Biochemist: The target is a protein-tyrosine-phosphatase from Alphaproteobacteria, possibly one domain of it: MPDDILVVCIANTCRSPMMDLLLQKALPQKNITSAGINANIDQPMNEYSAKLTAKLGIDCTGHKARQLTLQICQANQLIMVMEKCHIKDILSIDPTAKDKLVLVGKWQGDIEIMDPYGQNFEIYEKTFQLIKKAAFNWIKKLAIKS

The starting antibody Fv, with heavy (HC) and light (LC) chains each numbered sequentially, is: VH: QVQLQESGAEVMKPGASVKISCKATGYTITKHPVEWMKQRPGGGLEYIGEIFLFFDEEYYNEKFKGKATFTADTSSNTAYMQLSSLTSEDSAVYYCARHSGPPDYWGQGTTLTVSS VL: DIELTQSPATLSVTPGDSVSLSCRASQSVENYFHWYQQKSHEPPRLLIKYASTRMSGIPSRFSGSGSGTDFTLSINSVETEDFGMYFCGQSYDETSTFGGGTKLEIK

A model of the two together, with the target as the first chain:
Amino acid sequence: MPDDILVVCIANTCRSPMMDLLLQKALPQKNITSAGINANIDQPMNEYSAKLTAKLGIDCTGHKARQLTLQICQANQLIMVMEKCHIKDILSIDPTAKDKLVLVGKWQGDIEIMDPYGQNFEIYEKTFQLIKKAAFNWIKKLAIKS
Amino acid sequence: QVQLQESGAEVMKPGASVKISCKATGYTITKHPVEWMKQRPGGGLEYIGEIFLFFDEEYYNEKFKGKATFTADTSSNTAYMQLSSLTSEDSAVYYCARHSGPPDYWGQGTTLTVSS
Amino acid sequence: DIELTQSPATLSVTPGDSVSLSCRASQSVENYFHWYQQKSHEPPRLLIKYASTRMSGIPSRFSGSGSGTDFTLSINSVETEDFGMYFCGQSYDETSTFGGGTKLEIK
């Protein structure tokens, strides 16, 4: 089972930090990080995303958005993406990554988790519920250590 | 180390409800999903579903929706399963288990007998 | 639901024999596949996780192989404590399922 896991979205502020932090909390023995295909570099987690994630007792204040690079792709054994179109974008950065790319929504029937950016809080809340369910399903697949 | 202790055997009438407890020691139940399984005489195992308190998430096998309900008490480190509207088909041994990829630690089982 | 079919239903063997137990899934479960042992009046015991990873404390005479749809549990030189029921299980789908079991019994 993979120990180095990367979660990717576009900006690394709205979606991938939510999934990243949920997985880190549940799987502290693994190295779980996130990055953006076109990151808002050094920006904190989106305010709505942070509010929702913090309700689970998770400290979101340390997140800083970072740009996805070849080196980051190569450091990770599993790369989780939000949308199918992100696969092509990542392969343009690391052409060798195709066998480690999966949808965050794989276990919910390969659903895509759409970008909530620019939308109201209710849309972020729906997005968070999809991501929380995805995290739950992934945690069930990945070995948890006490 | 890790142990799951279930409540004792139950004999119930059809139409009643029963609540089976699963007390964990050696770990905190919020850190792992708690799975529930049914084993009928003759050995067949069925997955009922699970609860993951960390995310307030539950999953039920469609076959058991409306039959089983999961709850927990984090202060006592105990998970519960309630079975409602009991029939003779509910007579079985019921297990709780800790999820760690597969279920790795299992309770000792609770025998439920439903008879008139 | 993903159906798991175990064969044979019963294996009668003498201590020291080597055996293989088969489990076939109705669709691919990748490596999200596990083997359990259950002795009379006991809960199942996880032997092998993720097709081939032996759990801590499980003797090396137990090994698992396969991926996708076809899986095998091998026991080299069966010992008297090995007699009992063996189940396969999958965790690929949201609804986990189990095989019907193989009884390993003394000949």
């Amino acid at each position: 089972m993979p120990d180095d896991i990367l979660v990717v979205c576009i900006a690394n502020t709205c979606r991938s930090p939510m999934m990243d932090l949920l997985l880190q909390k549940a799987l502290p023995q693994k190295n779980i990080t996130s990055a953006g295909i076109n990151a808002n570099i050094d920006q904190p987690m989106n305010e709505y995303s942070a509010k929702l994630t913090a309700k689970l007792g998770i400290d979101c204040t340390g997140h800083k958005a970072r740009q996805l690079t070849l080196q980051i792709c190569q450091a990770n054994q599993l790369i989780m993406v939000m949308e199918k179109c992100h696969i092509k974008d990542i392969l343009s950065i690391d052409p060798t990554a195709k066998d480690k790319l999966v949808l965050v929504g794989k276990w919910q029937g390969d659903i895509e988790i759409m970008d909530p950016y620019g939308q109201n809080f209710e849309i972020y809340e729906k997005t968070f519920q999809l991501i929380k369910k995805a995290a739950f399903n992934w945690i069930k697949k990945l070995a948890i250590k006490s | 180390q890790v142990q799951l202790q279930e409540s004792g055997a139950e004999v119930m009438k059809p139409g009643a409800s029963v609540k089976i407890s699963c007390k964990a020691t050696g770990y905190t139940i919020t850190k792992h999903p708690v799975e529930w399984m049914k084993q009928r005489p003759g050995g067949g195992l069925e997955y009922i579903g699970e609860i993951f308190l960390f995310f307030d998430e539950e999953y039920y096998n469609e076959k058991f929706k409306g039959k089983a309900t999961f709850t927990a008490d984090t202060s006592s480190n105990t998970a519960y399963m309630q079975l409602s509207s009991l029939t003779s088909e509910d007579s079985a041994v019921y297990y709780c288990a800790r999820h760690s990829g597969p279920p790795d630690y299992w309770g000792q089982g609770t025998t439920l007998t439903v008879s008139s | 639901d993903i159906e798991l079919t175990q064969s044979p239903a019963t294996l009668s063997v003498t201590p020291g024999d080597s055996v293989s137990l088969s489990c076939r899934a109705s669709q691919s479960v990748e490596n999200y596949f596990h083997w359990y042992q259950q002795k009379s009046h006991e809960p199942p015991r996880l032997l092998i996780k993720y097709a081939s990873t032996r759990m801590s404390g499980i003797p090396s005479r137990f090994s698992g192989s396969g991926s996708g749809t076809d899986f095998t549990l091998s026991i080299n030189s069966v010992e008297t404590e090995d007699f009992g029921m063996y189940f396969c299980g999958q965790s690929y789908d949201e609804t986990s399922t189990f095989g019907g079991g193989t009884k390993l019994e003394i000949k």

Structural biologist: All structures and outcomes here are computed, not measured.

Biochemist: The first step is F to W at HC position 54. Would that bind less well than the starting design?

Structural biologist: No, it is predicted to bind about as well, so F54 stays. Either ring rests against K25 and A26 on a target helix, and the larger one finds no new partner.

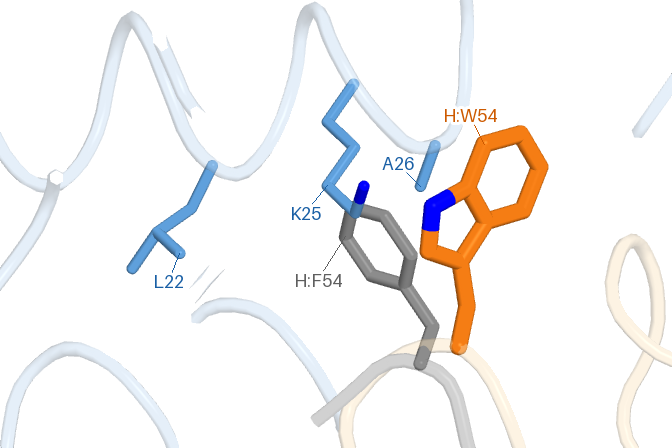
HC F54W near target L22, K25 and A26, with the old side chain gray, the new one orange and target residues blue. Dashes in these pictures mark polar contacts in a single prediction; the text follows the consensus of the predictions, so the two can differ.

Biochemist: With H to Y at HC position 32, F to L at HC 52 and Y to F at LC 32, would the binder hold on more firmly?

Structural biologist: Yes, in the prediction, and this becomes the incumbent. HC Y32 still meets target I144, and LC F32 keeps target M1, W107 and K141, so the hydroxyl seems dispensable. HC L52 retains target F136 but loses I139. These contacts don't explain the gain, and no replacement can take individual credit.

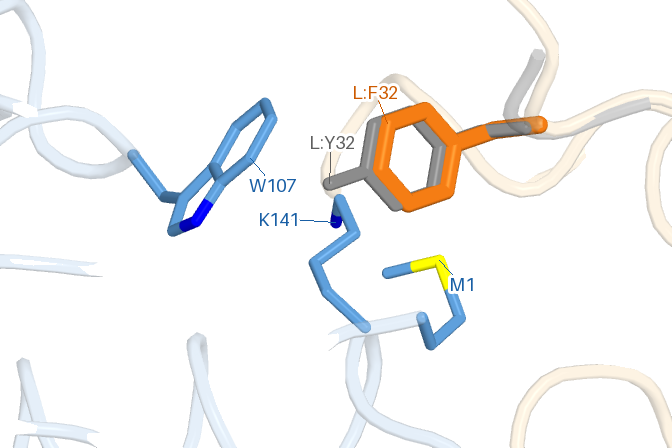
LC Y32F beside target M1, W107 and K141.

Biochemist: Is it likely to hurt if the HC takes Y to E at position 32, F to G at 55 and G to A at 101?

Structural biologist: Yes, predicted binding is far worse, and the model cannot place the binder reliably. Glycine removes a ring that lay against target L22, K132, A135, F136 and I139, while glutamate puts charge where tyrosine met I144. Either could be costly, as could the alanine.

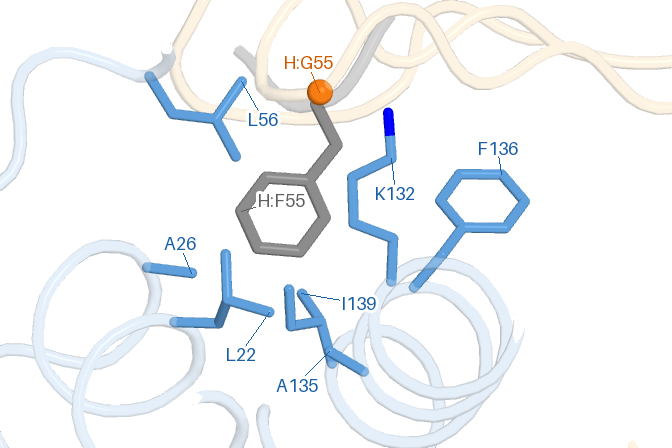
HC F55G with target L22, K132, A135, F136 and I139 among the surrounding residues.

Biochemist: How does Y to F at HC position 32, with S to T at HC 100, rank against the incumbent?

Structural biologist: Level in predicted binding, so neither is kept. Phenylalanine covers target I144 as tyrosine does, suggesting that the ring makes the contact. Threonine, like serine, only grazes the target's tail.

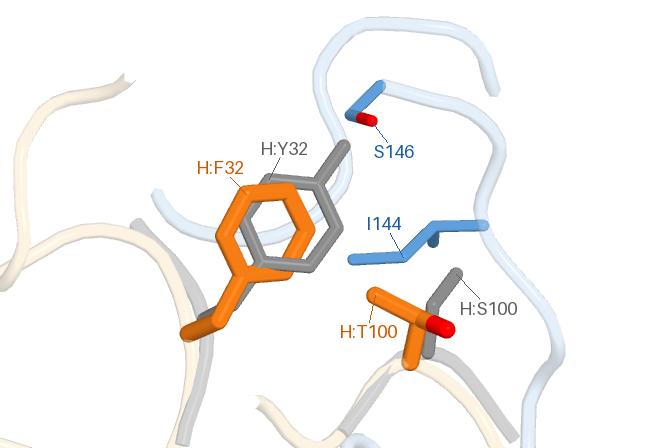
HC Y32F and S100T near target I144 and S146.

Biochemist: Is F to D at HC position 55 a downgrade?

Structural biologist: Yes, a large predicted downgrade. The backbone hydrogen bond to target K132 survives and L56 is now touched, but L22, A135, F136 and I139 are lost. A short, charged side chain probably suits this greasy patch between helices poorly.

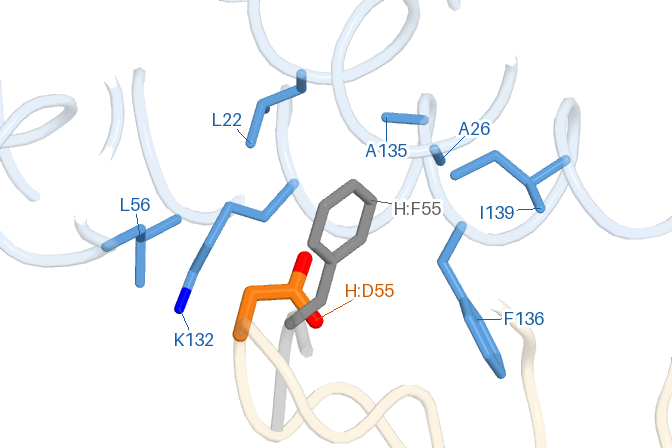
HC F55D among target L22, L56, K132, A135, F136 and I139.

Biochemist: Would F to L at HC position 55 bind less well?

Structural biologist: No, it is predicted to bind better and becomes the incumbent. Leucine keeps target L22, K132, A135 and F136, along with the backbone hydrogen bond. It gives up I139, which HC L52 picks up. I infer that the patch wants hydrophobic bulk, and that a branched chain fits more comfortably than a ring.

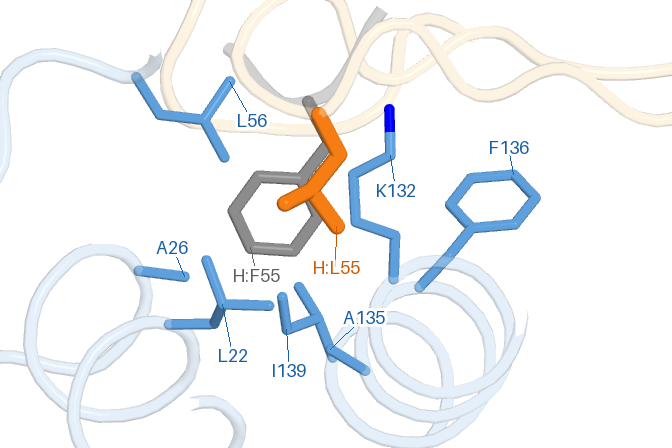
HC F55L among target L22, K132, A135, F136 and I139.

Biochemist: Would the hold be firmer with Y to R at HC position 32, F to I at HC 54 and G to R at HC 101?

Structural biologist: No, it is expected to be far weaker. HC R32 still meets target I144. HC R101 reaches M1 and K140 through A143, hydrogen bonding to the L142 backbone. But HC I54 loses target L22, L56 and I58, and HC H99 loses its hydrogen bond to the K140 backbone. Added positive charge near the target's lysines may contribute too.

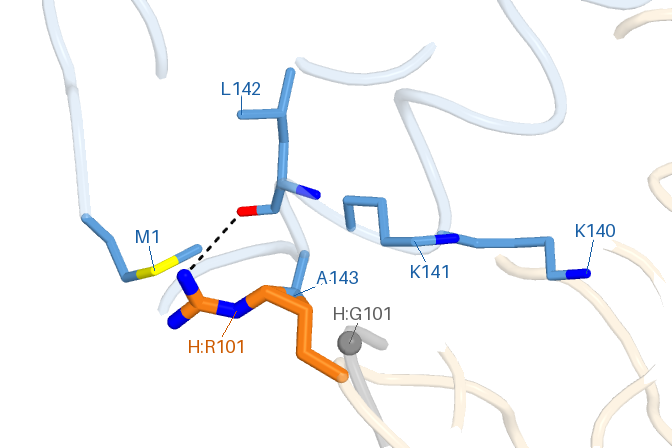
HC G101R beside target M1, K140, K141, L142 and A143.

Biochemist: Is G to K at HC position 101, alone, likely to hurt?

Structural biologist: Yes, severely, by prediction. Where glycine only brushes the target, lysine presses against K140, L142 and A143 and hydrogen bonds to the L142 backbone. Meanwhile the HC H99 hydrogen bond disappears and LC Y50 leaves target M1. A side chain here may disturb the loop's fit, with charge repulsion adding to the cost.

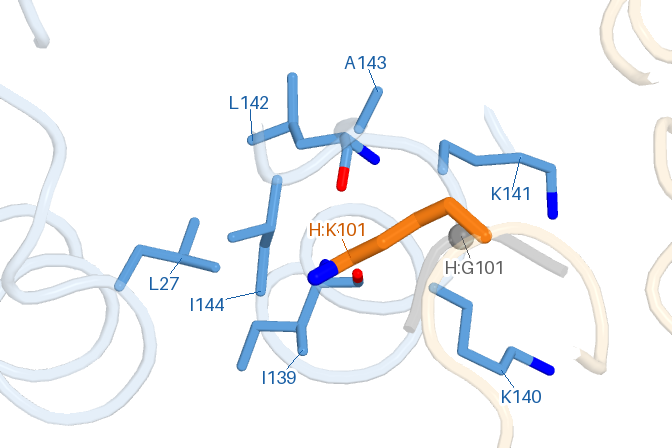
HC G101K near target K140, K141, L142 and A143.

Biochemist: Where does E to D at HC position 57, with F to E at LC 32, rank?

Structural biologist: Far below the incumbent in predicted binding. HC D57 forms a salt bridge with target K133 but leaves F136. LC E32 pairs with target K141 but abandons M1 and W107, and the bridge from LC E30 to target K106 goes. The new ion pairs apparently cannot repay those losses.

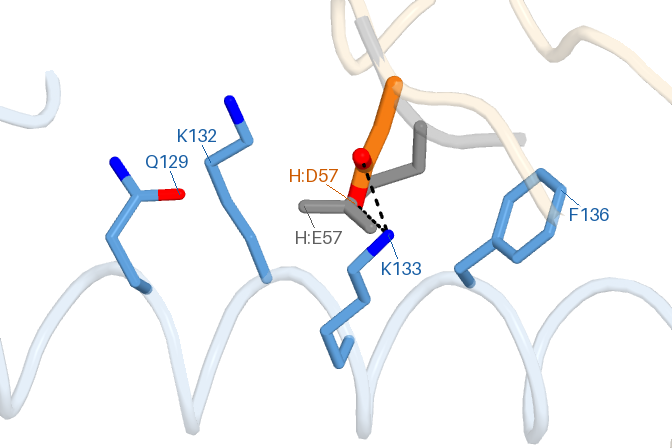
HC E57D near target Q129, K132, K133 and F136.

Biochemist: Should Y to I at LC position 50 count as a downgrade?

Structural biologist: No, it is a predicted lateral move and is not kept. Tyrosine touches target M1 and A143 and hydrogen bonds to the K141 and A143 backbones. Isoleucine trades all that for I144, which LC K49 also reaches, so the new packing may compensate. The HC H99 hydrogen bond goes here too, so losing it need not be costly.

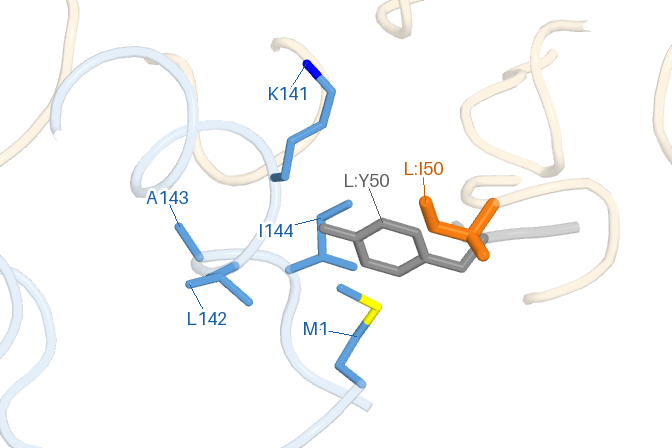
LC Y50I near target M1, K141, A143 and I144.

Biochemist: Would the HC combination of F to I at position 54, E to P at 57 and H to I at 99 bind less well?

Structural biologist: Yes, far less well in the model. HC I54 again loses target L22, L56 and I58, HC P57 keeps F136 but drops K133, and HC I99 hardly reaches K140. HC L55 also slips off target A135 and F136. Proline might distort that loop, but the causes cannot be separated.

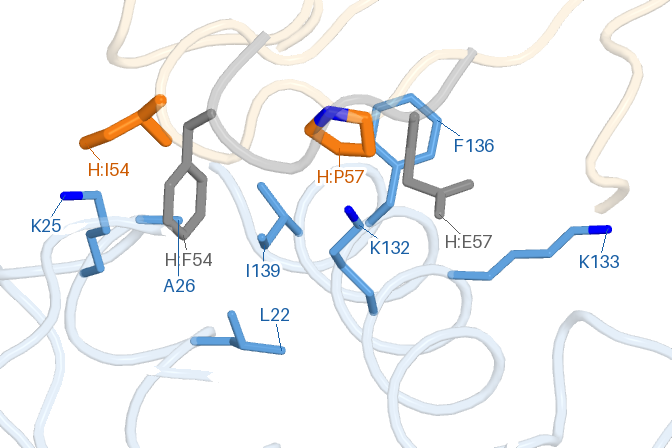
HC F54I and E57P near target L22, K25, A26, K133 and F136.

Biochemist: Would L to E at HC position 52, L to F at HC 55 and S to Y at LC 91 give a firmer hold?

Structural biologist: No, a far weaker predicted one. HC E52 loses target I139 and sets a charge against F136. HC F55 touches more of the patch, but already ranks below leucine. LC Y91 keeps the backbone hydrogen bond to target K141 and leans against that residue. The glutamate is a plausible culprit, though not isolated.

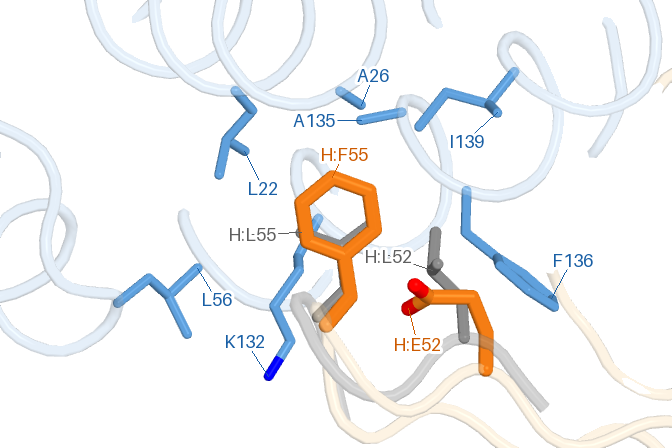
HC L55F and L52E near target L22, A135, F136 and I139.

Biochemist: Is G to Y at HC position 101 likely to hurt?

Structural biologist: Yes, predicted binding is worse. The ring settles against target I139, K140 and A143, while HC L52 loses I139 and HC Y59 loses F136. Tyrosine is neutral, so charge cannot be the whole problem here. Glycine's small size or flexibility probably matters.

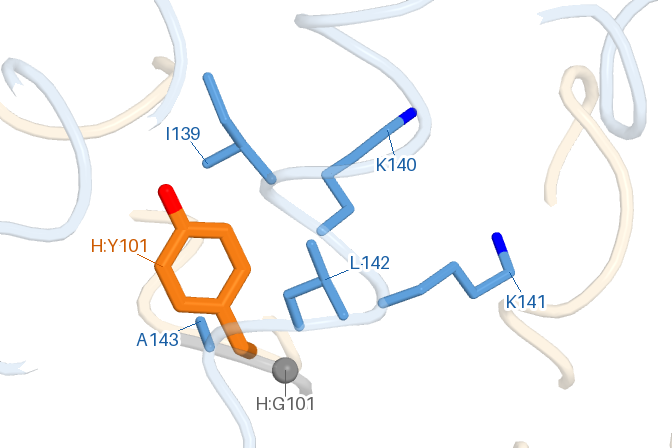
HC G101Y beside target I139, K140 and A143.

Biochemist: How does F to D at HC position 54, with Y to D at LC 92, rank?

Structural biologist: Far below the incumbent, by prediction. HC D54 gains a salt bridge to target K25 but loses L22, L56 and I58. LC D92 gains one to target K141 but loses W107, and the LC E30 bridge to target K106 breaks. Again, ion pairs seem a poor exchange for aromatic packing.

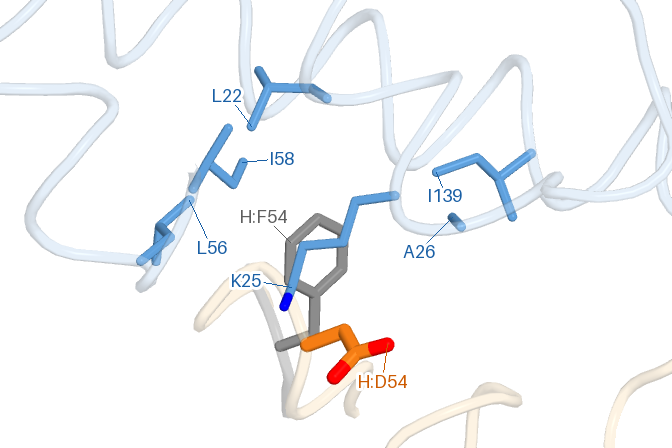
HC F54D near target L22, K25, L56 and I58.

Biochemist: Is S to N at HC position 100, with S to T at LC 91, a downgrade?

Structural biologist: No, it is a predicted upgrade and becomes the incumbent. Where serine only skims the target's tail, HC N100 lies against I144 and hydrogen bonds to its backbone. LC T91 preserves the backbone hydrogen bond to target K141. Asparagine's longer polar reach may explain the gain, though threonine could contribute.

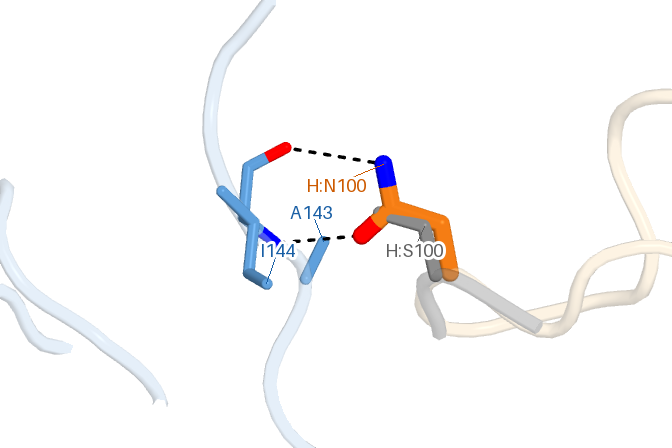
HC S100N beside target A143 and I144.

Biochemist: Would F to L at HC position 54, H to F at HC 99 and S to W at LC 96 bind less well?

Structural biologist: Yes, predicted binding is worse. HC L54 loses target I58, and HC F99 touches K140 but cannot hydrogen bond through its ring. LC W96 just grazes K140, where serine had no steady contact. HC N100 also loses its hydrogen bond to target I144, so the added bulk may shift the loop.

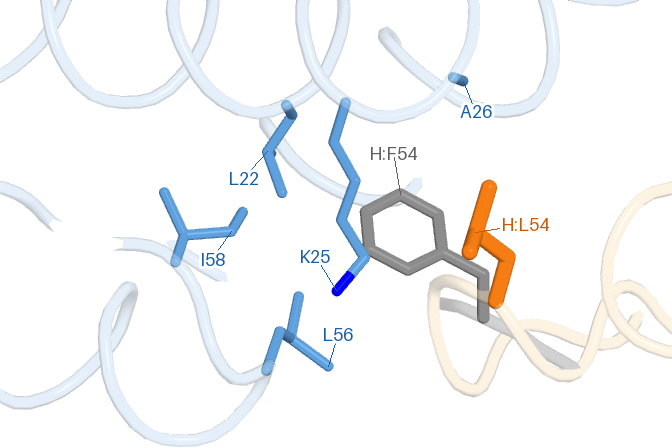
HC F54L near target K25, A26 and I58.

Biochemist: Which design is best overall, and what does this target want?

Structural biologist: The best carries HC Y32, L52, L55 and N100 with LC F32 and T91. It is predicted to bind far better than the start, with a confidently modelled interface: VH: QVQLQESGAEVMKPGASVKISCKATGYTITKYPVEWMKQRPGGGLEYIGEILLFLDEEYYNEKFKGKATFTADTSSNTAYMQLSSLTSEDSAVYYCARHNGPPDYWGQGTTLTVSS VL: DIELTQSPATLSVTPGDSVSLSCRASQSVENFFHWYQQKSHEPPRLLIKYASTRMSGIPSRFSGSGSGTDFTLSINSVETEDFGMYFCGQTYDETSTFGGGTKLEIK

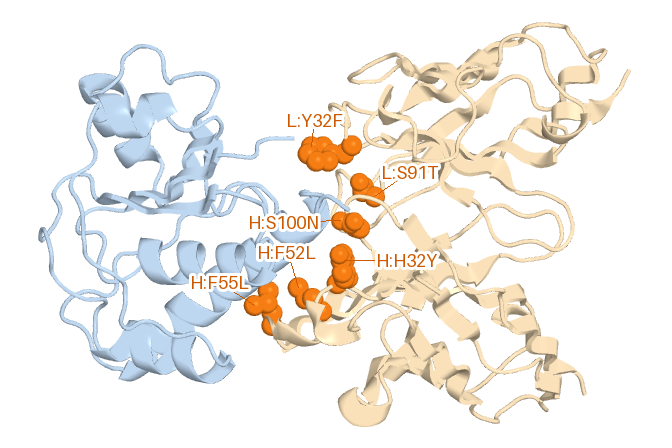
The final complex, with the target pale blue, the binder pale orange and side chains that differ from the start as orange spheres.

Structural biologist: The predictions favor hydrophobic side chains over target L22, A135, F136 and I139, with leucine at HC 55 supported by leucine at HC 52. They favor keeping rings at HC 54 by target K25 and A26, at HC 32 by I144, and at LC 32 and 92 by W107.

Polar contacts complete the modelled interface. HC H99 and N100 bond to the target backbone at K140 and I144, LC T91 and Y92 use their backbones to hold K141, and HC E50 and LC E30 pair with target K140 and K106.

The predictions favor leaving HC 101 as glycine and keeping charge off the hydrophobic patch. They also argue against trading rings for acids: the target's lysines offer salt bridges, but every design making that exchange ranks far lower.